Researcher: The target is the Fe/S biogenesis protein NfuA from Eubacteriales, possibly a single domain of it: MNVEQRIEAILEEKVRPMLRSHGGEVRLDGYADGVVSVELLGACSGCPSADLSTRGMIEDILRAEVPEVTSVELTQAVDPELLAFARKLLGHETD

The starting binder is this nanobody: EVQLVESGGGVVQPGGSLRLSCVASRIIYEDDLFAWYRQTPGNQRDWLATIYSEGISAYADSVKGRFTVSRDNAKNTVYLQMNSLRPEDTALYYCRDYWTGYWGQGTLVTVSS

Predicted starting complex, target first:
Amino acid sequence: MNVEQRIEAILEEKVRPMLRSHGGEVRLDGYADGVVSVELLGACSGCPSADLSTRGMIEDILRAEVPEVTSVELTQAVDPELLAFARKLLGHETD
Amino acid sequence: EVQLVESGGGVVQPGGSLRLSCVASRIIYEDDLFAWYRQTPGNQRDWLATIYSEGISAYADSVKGRFTVSRDNAKNTVYLQMNSLRPEDTALYYCRDYWTGYWGQGTLVTVSS
């Protein structure tokens, strides 16, 4: 299998069952040069802190199971106002 | 204040069992994500298991069927139950809080006869 096929298989095996249990879903949008682009869908999407946590989880799982993967990014940018709010709650203002 | 403290590591024979604990210094909510990792010298941290909520988890193939992640939100604690331990499970074990992005300090597990 090529890298994208392996990414899709890992998402289906290890990620989607967890997301679907809470009404969420993930779509693989692409892969290039170690960077995986995904879109978060469903009931769990739209909360900046939850989306960032889910991105982190997906990144960790994919990096563990697909050696070529270096990072995961969300295809749709998180709402900048919501992101600024979430960073304030998490103390990330100094970044 | 330390955000996460792992404990429960020790020395165990092959085939043995250990339960690791990870205590958070914050309130844990039902939808908080936590994970367990391990690290051997000279290597990056390896992901082992993630818990989304009680009963909703994913595992690395190397530990699936042997390790179980669980949580007790009333105690702000995440657990890793390790069964059928093998010498290759010897490592420093970490938990990660995906909300804060912080790691614990680690607890050492040694599996040897």

How does it sit?

Modeller: The structures and binding effects here, however plausible, are computed rather than measured. Numbering runs sequentially along each chain, with no antibody scheme. The nanobody lies against the target's helices. Its CDR2 covers target Lys14, Met18, Ser21 and His22, while Leu33 in CDR1 and Tyr98 in CDR3 meet target Ser53 and Met57. From the framework, Trp47 rests on target Ile61 and Ala64, and Tyr37 hydrogen-bonds to target Asp60.

Researcher: Binder Ala58, in CDR2, lies against target Lys14 and Met18. Does A58Y make the binder stickier?

Modeller: No, it is predicted to be far less sticky. The mutant has no reliable pose, probably because a ring cannot fit where a methyl group sat.

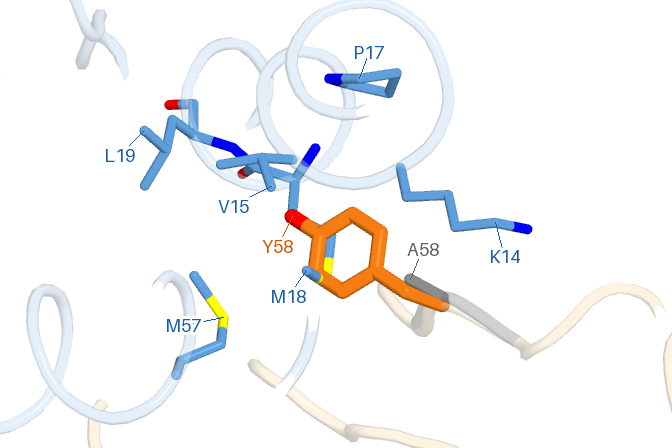
A58Y laid onto the parent's pose near target Lys14 and Met18, with the old side chain gray, the new one orange and target residues blue. Only one of the repeated predictions is pictured each time, with dashes for its possible hydrogen bonds; the text goes by what most predictions agree on, which may be fewer bonds.

Researcher: Binder Thr50, also in CDR2, touches target Met18 and Met57. How does T50V change predicted affinity?

Modeller: It holds steady. Valine is similar in size and touches both methionines, suggesting the hydroxyl is dispensable. The parent, our best design so far, stays.

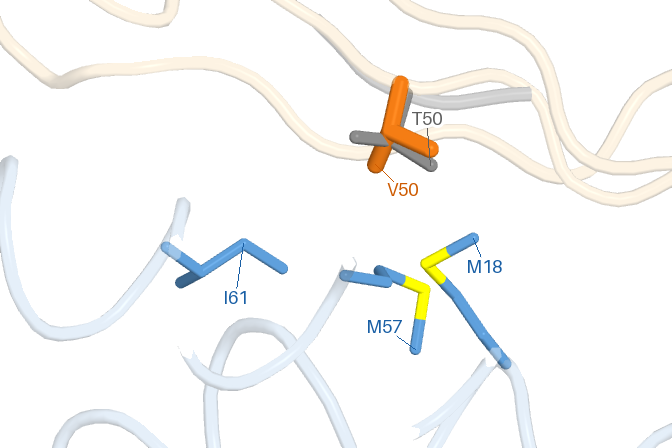
T50V with target Met18, Met57 and Ile61.

Researcher: Ser57 in CDR2 only grazes target Met18. Would an S57A mutant bind better or worse than the parent?

Modeller: Neither, by prediction. Alanine is just as peripheral, and we keep serine.

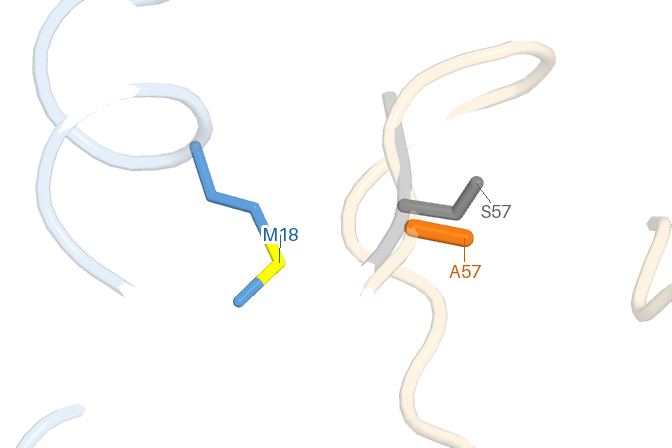
S57A beside target Met18.

Researcher: True or false: S57D, putting a charge at that same glancing contact, would cost binding.

Modeller: False; predicted binding is retained. Aspartate also just brushes target Met18, so its charge probably stays in water. Serine remains.

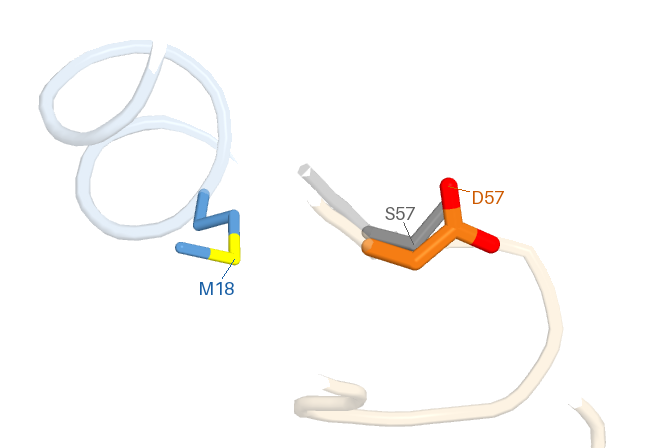
S57D beside target Met18.

Researcher: Back to binder Ala58, against target Lys14 and Met18. Does A58F make it stickier?

Modeller: No, far less sticky in the model, again without a dependable pose. Tyrosine and phenylalanine fare alike, which points to bulk as the problem.

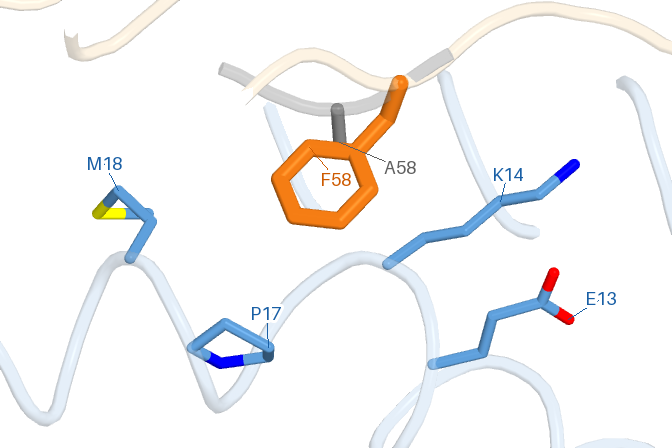
A58F with target Glu13, Lys14, Pro17 and Met18.

Researcher: Tyr59 in CDR2 makes a backbone hydrogen bond to target Lys14. What does Y59F do to predicted affinity?

Modeller: It barely moves. The backbone bond needs no side-chain hydroxyl and persists. A salt bridge appears between binder Lys64 and target Glu13, but the parent stands.

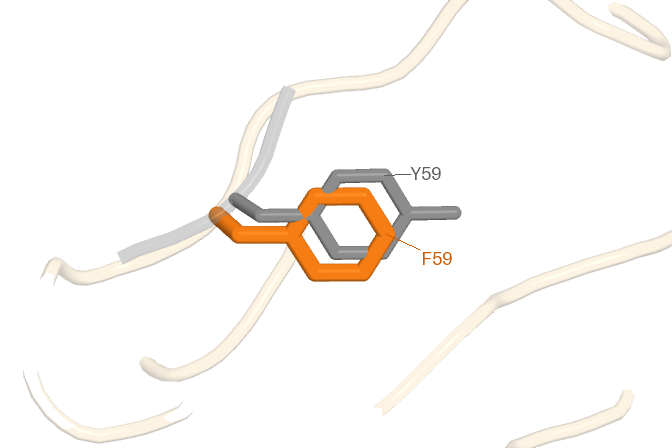
Y59F, with no target residue close enough to draw.

Researcher: Binder Leu33 touches target Ser53 and Met57, and Ile56 in CDR2 touches target Met18 and Ser21. Is a mutant with both L33M and I56V better or worse?

Modeller: Better; predicted binding improves, making this the parent. Met33 additionally reaches target Thr54, while Val56 keeps isoleucine's partners. Contact with target Met57 passes from binder Thr50 to Tyr52. Flexible methionine and smaller valine may fit more comfortably, but neither mutation can be credited alone.

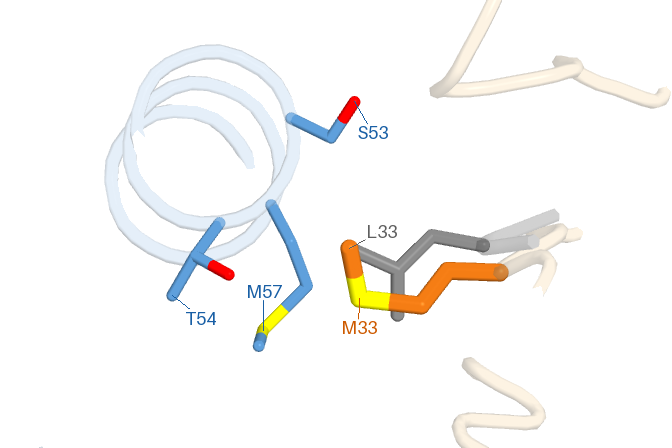
L33M with target Ser53, Thr54 and Met57.

Researcher: Tyr52 in CDR2 now lies against target Met18, Leu19, His22 and Met57. True or false: Y52N would cost binding.

Modeller: False; it gains predicted binding and becomes the parent. Asn52 still touches target Met18 and hydrogen-bonds to both its backbone and Ser21. Binder Val56 shifts from target Ser21 to Pro17, binder Glu54 meets Ser21, and the Lys64 salt bridge forms, while binder Met33 and Trp47 each lose a contact. Well-placed hydrogen bonds seem to suit this spot better than a broad ring.

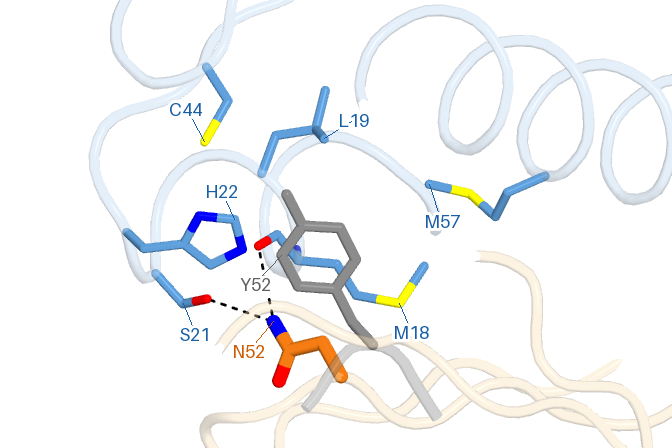
Y52N with target Met18, Leu19, Ser21, His22 and Met57.

Researcher: With binder Asn52 bonded to target Ser21 and the Met18 backbone, does N52E make it stickier?

Modeller: No, it is modelled as less sticky, so asparagine stays. Glutamate hydrogen-bonds to target Ser21 and His22 but loses the backbone bond, and binder Trp99 leaves target Ala50. The likely reason is that asparagine can donate a hydrogen bond to a backbone carbonyl, which a carboxylate cannot.

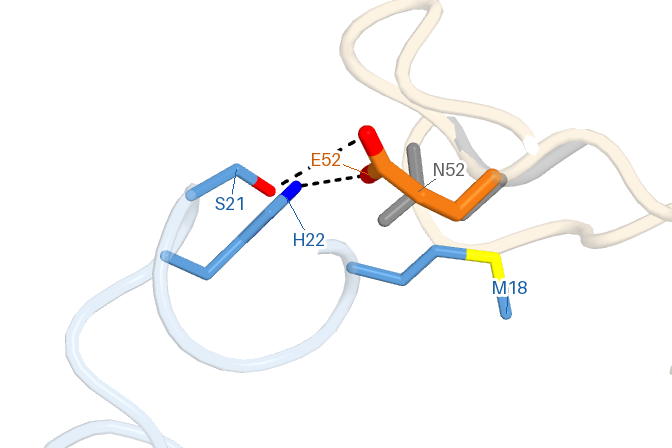
N52E near target Met18, Ser21 and His22, with the old binder laid onto the new pose.

Researcher: Binder Tyr59 still holds target Lys14 through a backbone bond. How does Y59T change predicted affinity?

Modeller: It rises, and this mutant becomes the parent. The bond persists, binder Asp61 settles against target Glu65, and binder Ala58 loses touch with target Met18. These contacts don't clearly explain the gain; threonine may favor the local strand shape.

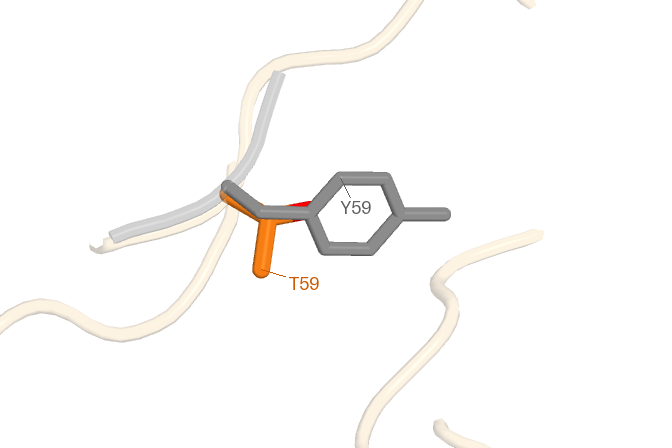
Y59T, with no target residue close enough to draw.

Researcher: Glu54 in CDR2 rests on target Ser21 and His22. If I order E54S, should I expect better or worse binding?

Modeller: Expect about the same. Serine swaps that packing for a hydrogen bond to target His22, apparently an even trade. We keep glutamate.

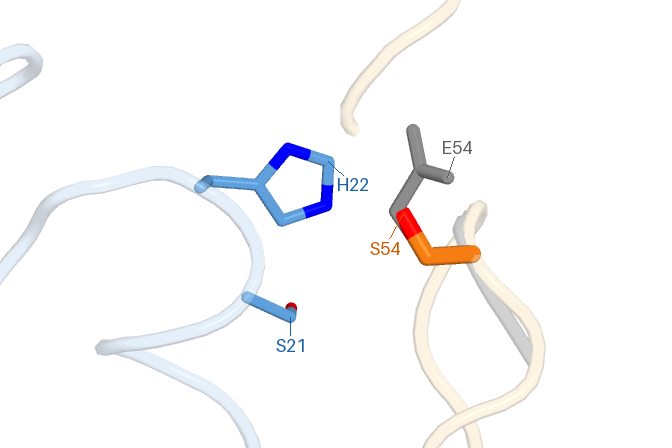
E54S with target Ser21 and His22.

Researcher: The binder's own Ser53, in CDR2, hydrogen-bonds to target His22. True or false: S53G would cost binding.

Modeller: True; predicted binding falls, so serine stays. Glycine makes no lasting contact with the target. The missing bond probably matters, and glycine may also loosen the loop.

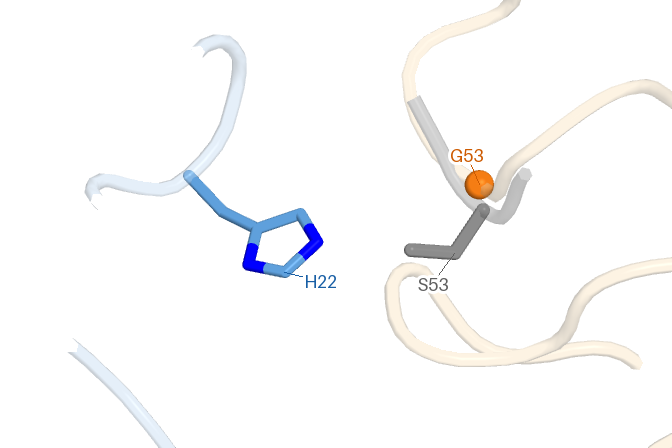
S53G beside target His22.

Researcher: Trp99 in CDR3 lies against target Ser49 and Ala50. Does W99D make the binder stickier?

Modeller: No, about equally sticky in the prediction. Aspartate hydrogen-bonds to target Ser53 instead, which may offset losing the ring. Tryptophan is retained.

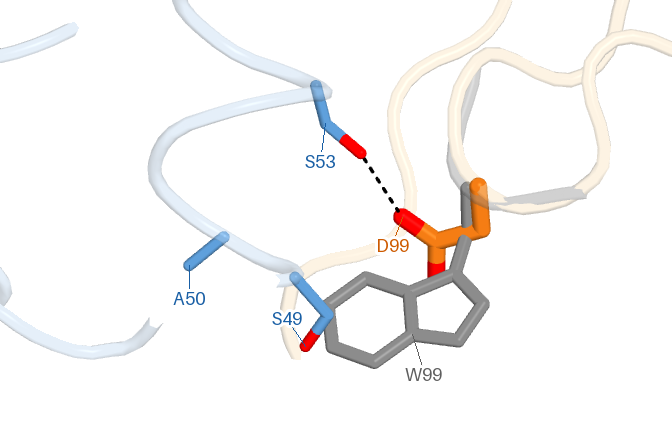
W99D with target Ser49, Ala50 and Ser53.

Researcher: In this parent, binder Thr50 touches only target Met18. What does T50M do to predicted affinity?

Modeller: It falls sharply. Methionine also reaches target Met57 and Ile61, and binder Trp47 regains target Lys14. However, binder Met33, Tyr98 and Trp99 lose their packing against target Ser53, Asp60 and Ser49, respectively. The longer side chain seems to prop the interface open.

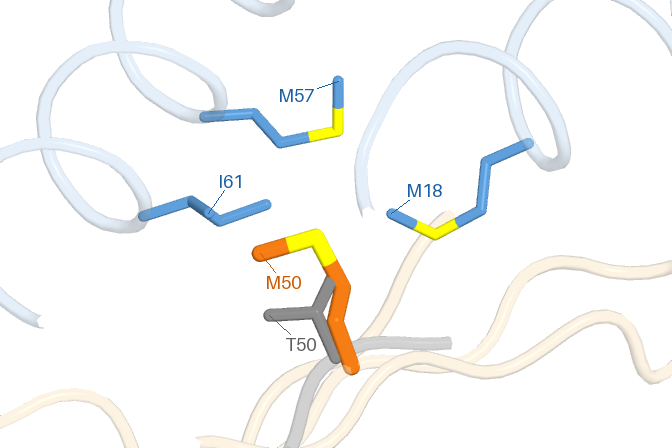
T50M with target Met18, Met57 and Ile61.

Researcher: And T50F, replacing that same threonine against target Met18: better or worse than the parent?

Modeller: Much worse; predicted binding drops, and threonine stays. The ring touches target Lys14, Met18 and Ile61, and binder Met33 and Asn52 gain packing on Met18. But Asn52 loses its bond to the target backbone, and Met33 and Tyr98 lose the same contacts as with T50M. Since valine was tolerated earlier, size is the likely limit.

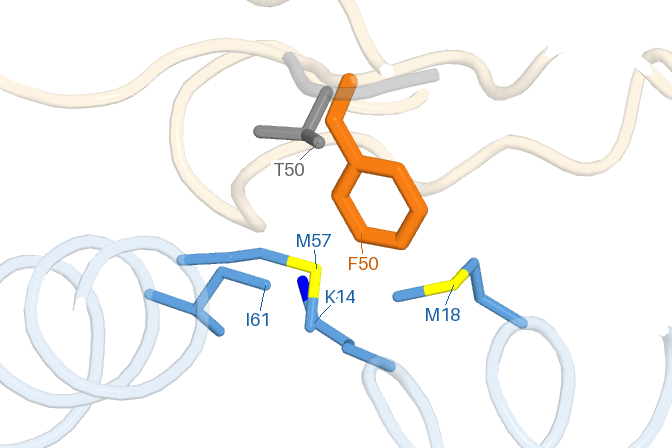
T50F with target Lys14, Met18, Met57 and Ile61.

Researcher: Binder Glu54 still rests on target Ser21 and His22. True or false: E54H would cost binding.

Modeller: False; predicted binding is preserved. Histidine touches the same pair, suggesting that charge matters little here. The parent is unchanged.

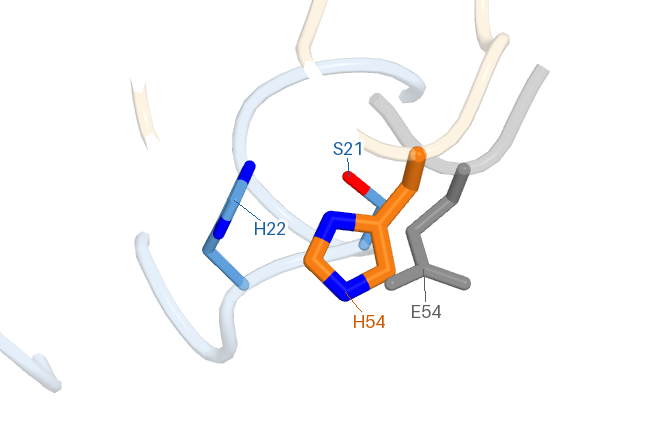
E54H with target Ser21 and His22.

Researcher: Which design comes out best overall?

Modeller: The one carrying L33M, Y52N, I56V and Y59T. It is predicted to bind far better than the start, with a confidently modelled interface: EVQLVESGGGVVQPGGSLRLSCVASRIIYEDDMFAWYRQTPGNQRDWLATINSEGVSATADSVKGRFTVSRDNAKNTVYLQMNSLRPEDTALYYCRDYWTGYWGQGTLVTVSS

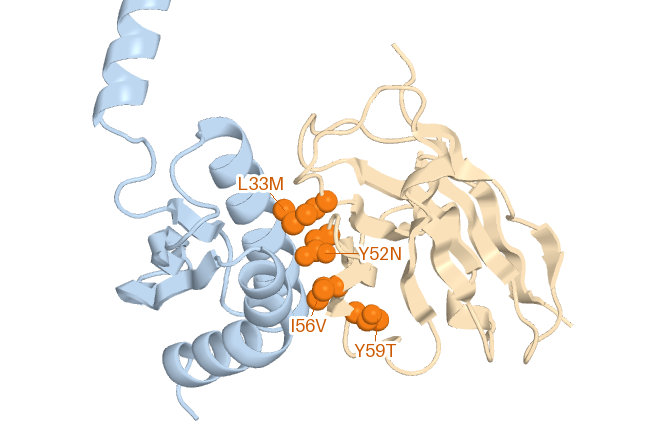
The final complex, with the target pale blue, the binder pale orange and side chains that differ from the start as orange spheres.

Researcher: What does this target want from a binder?

Modeller: The predictions favor a close-fitting CDR2 with compact side chains. Binder Asn52 supplies hydrogen bonds to target Ser21 and the Met18 backbone, and binder Ser53 bonds to target His22. Threonine is preferred at 59, where the backbone holds target Lys14. Met33 and Val56, favored as a pair, provide nonpolar contact with target Met57, Pro17 and Met18.

Binder Tyr37 and Tyr98 hydrogen-bond to target Asp60, Trp47 covers target Ile61 and Ala64, and Asp61 and Lys64 form salt bridges with target Lys14 and Glu13. None of those is mutated here, so their importance is inferred from contacts alone.

Binder positions 54, 57 and 99 tolerate the substitutions tried. The predictions favor threonine or valine at 50 and alanine at 58, and argue against bulk at either, glutamate at 52 and glycine at 53.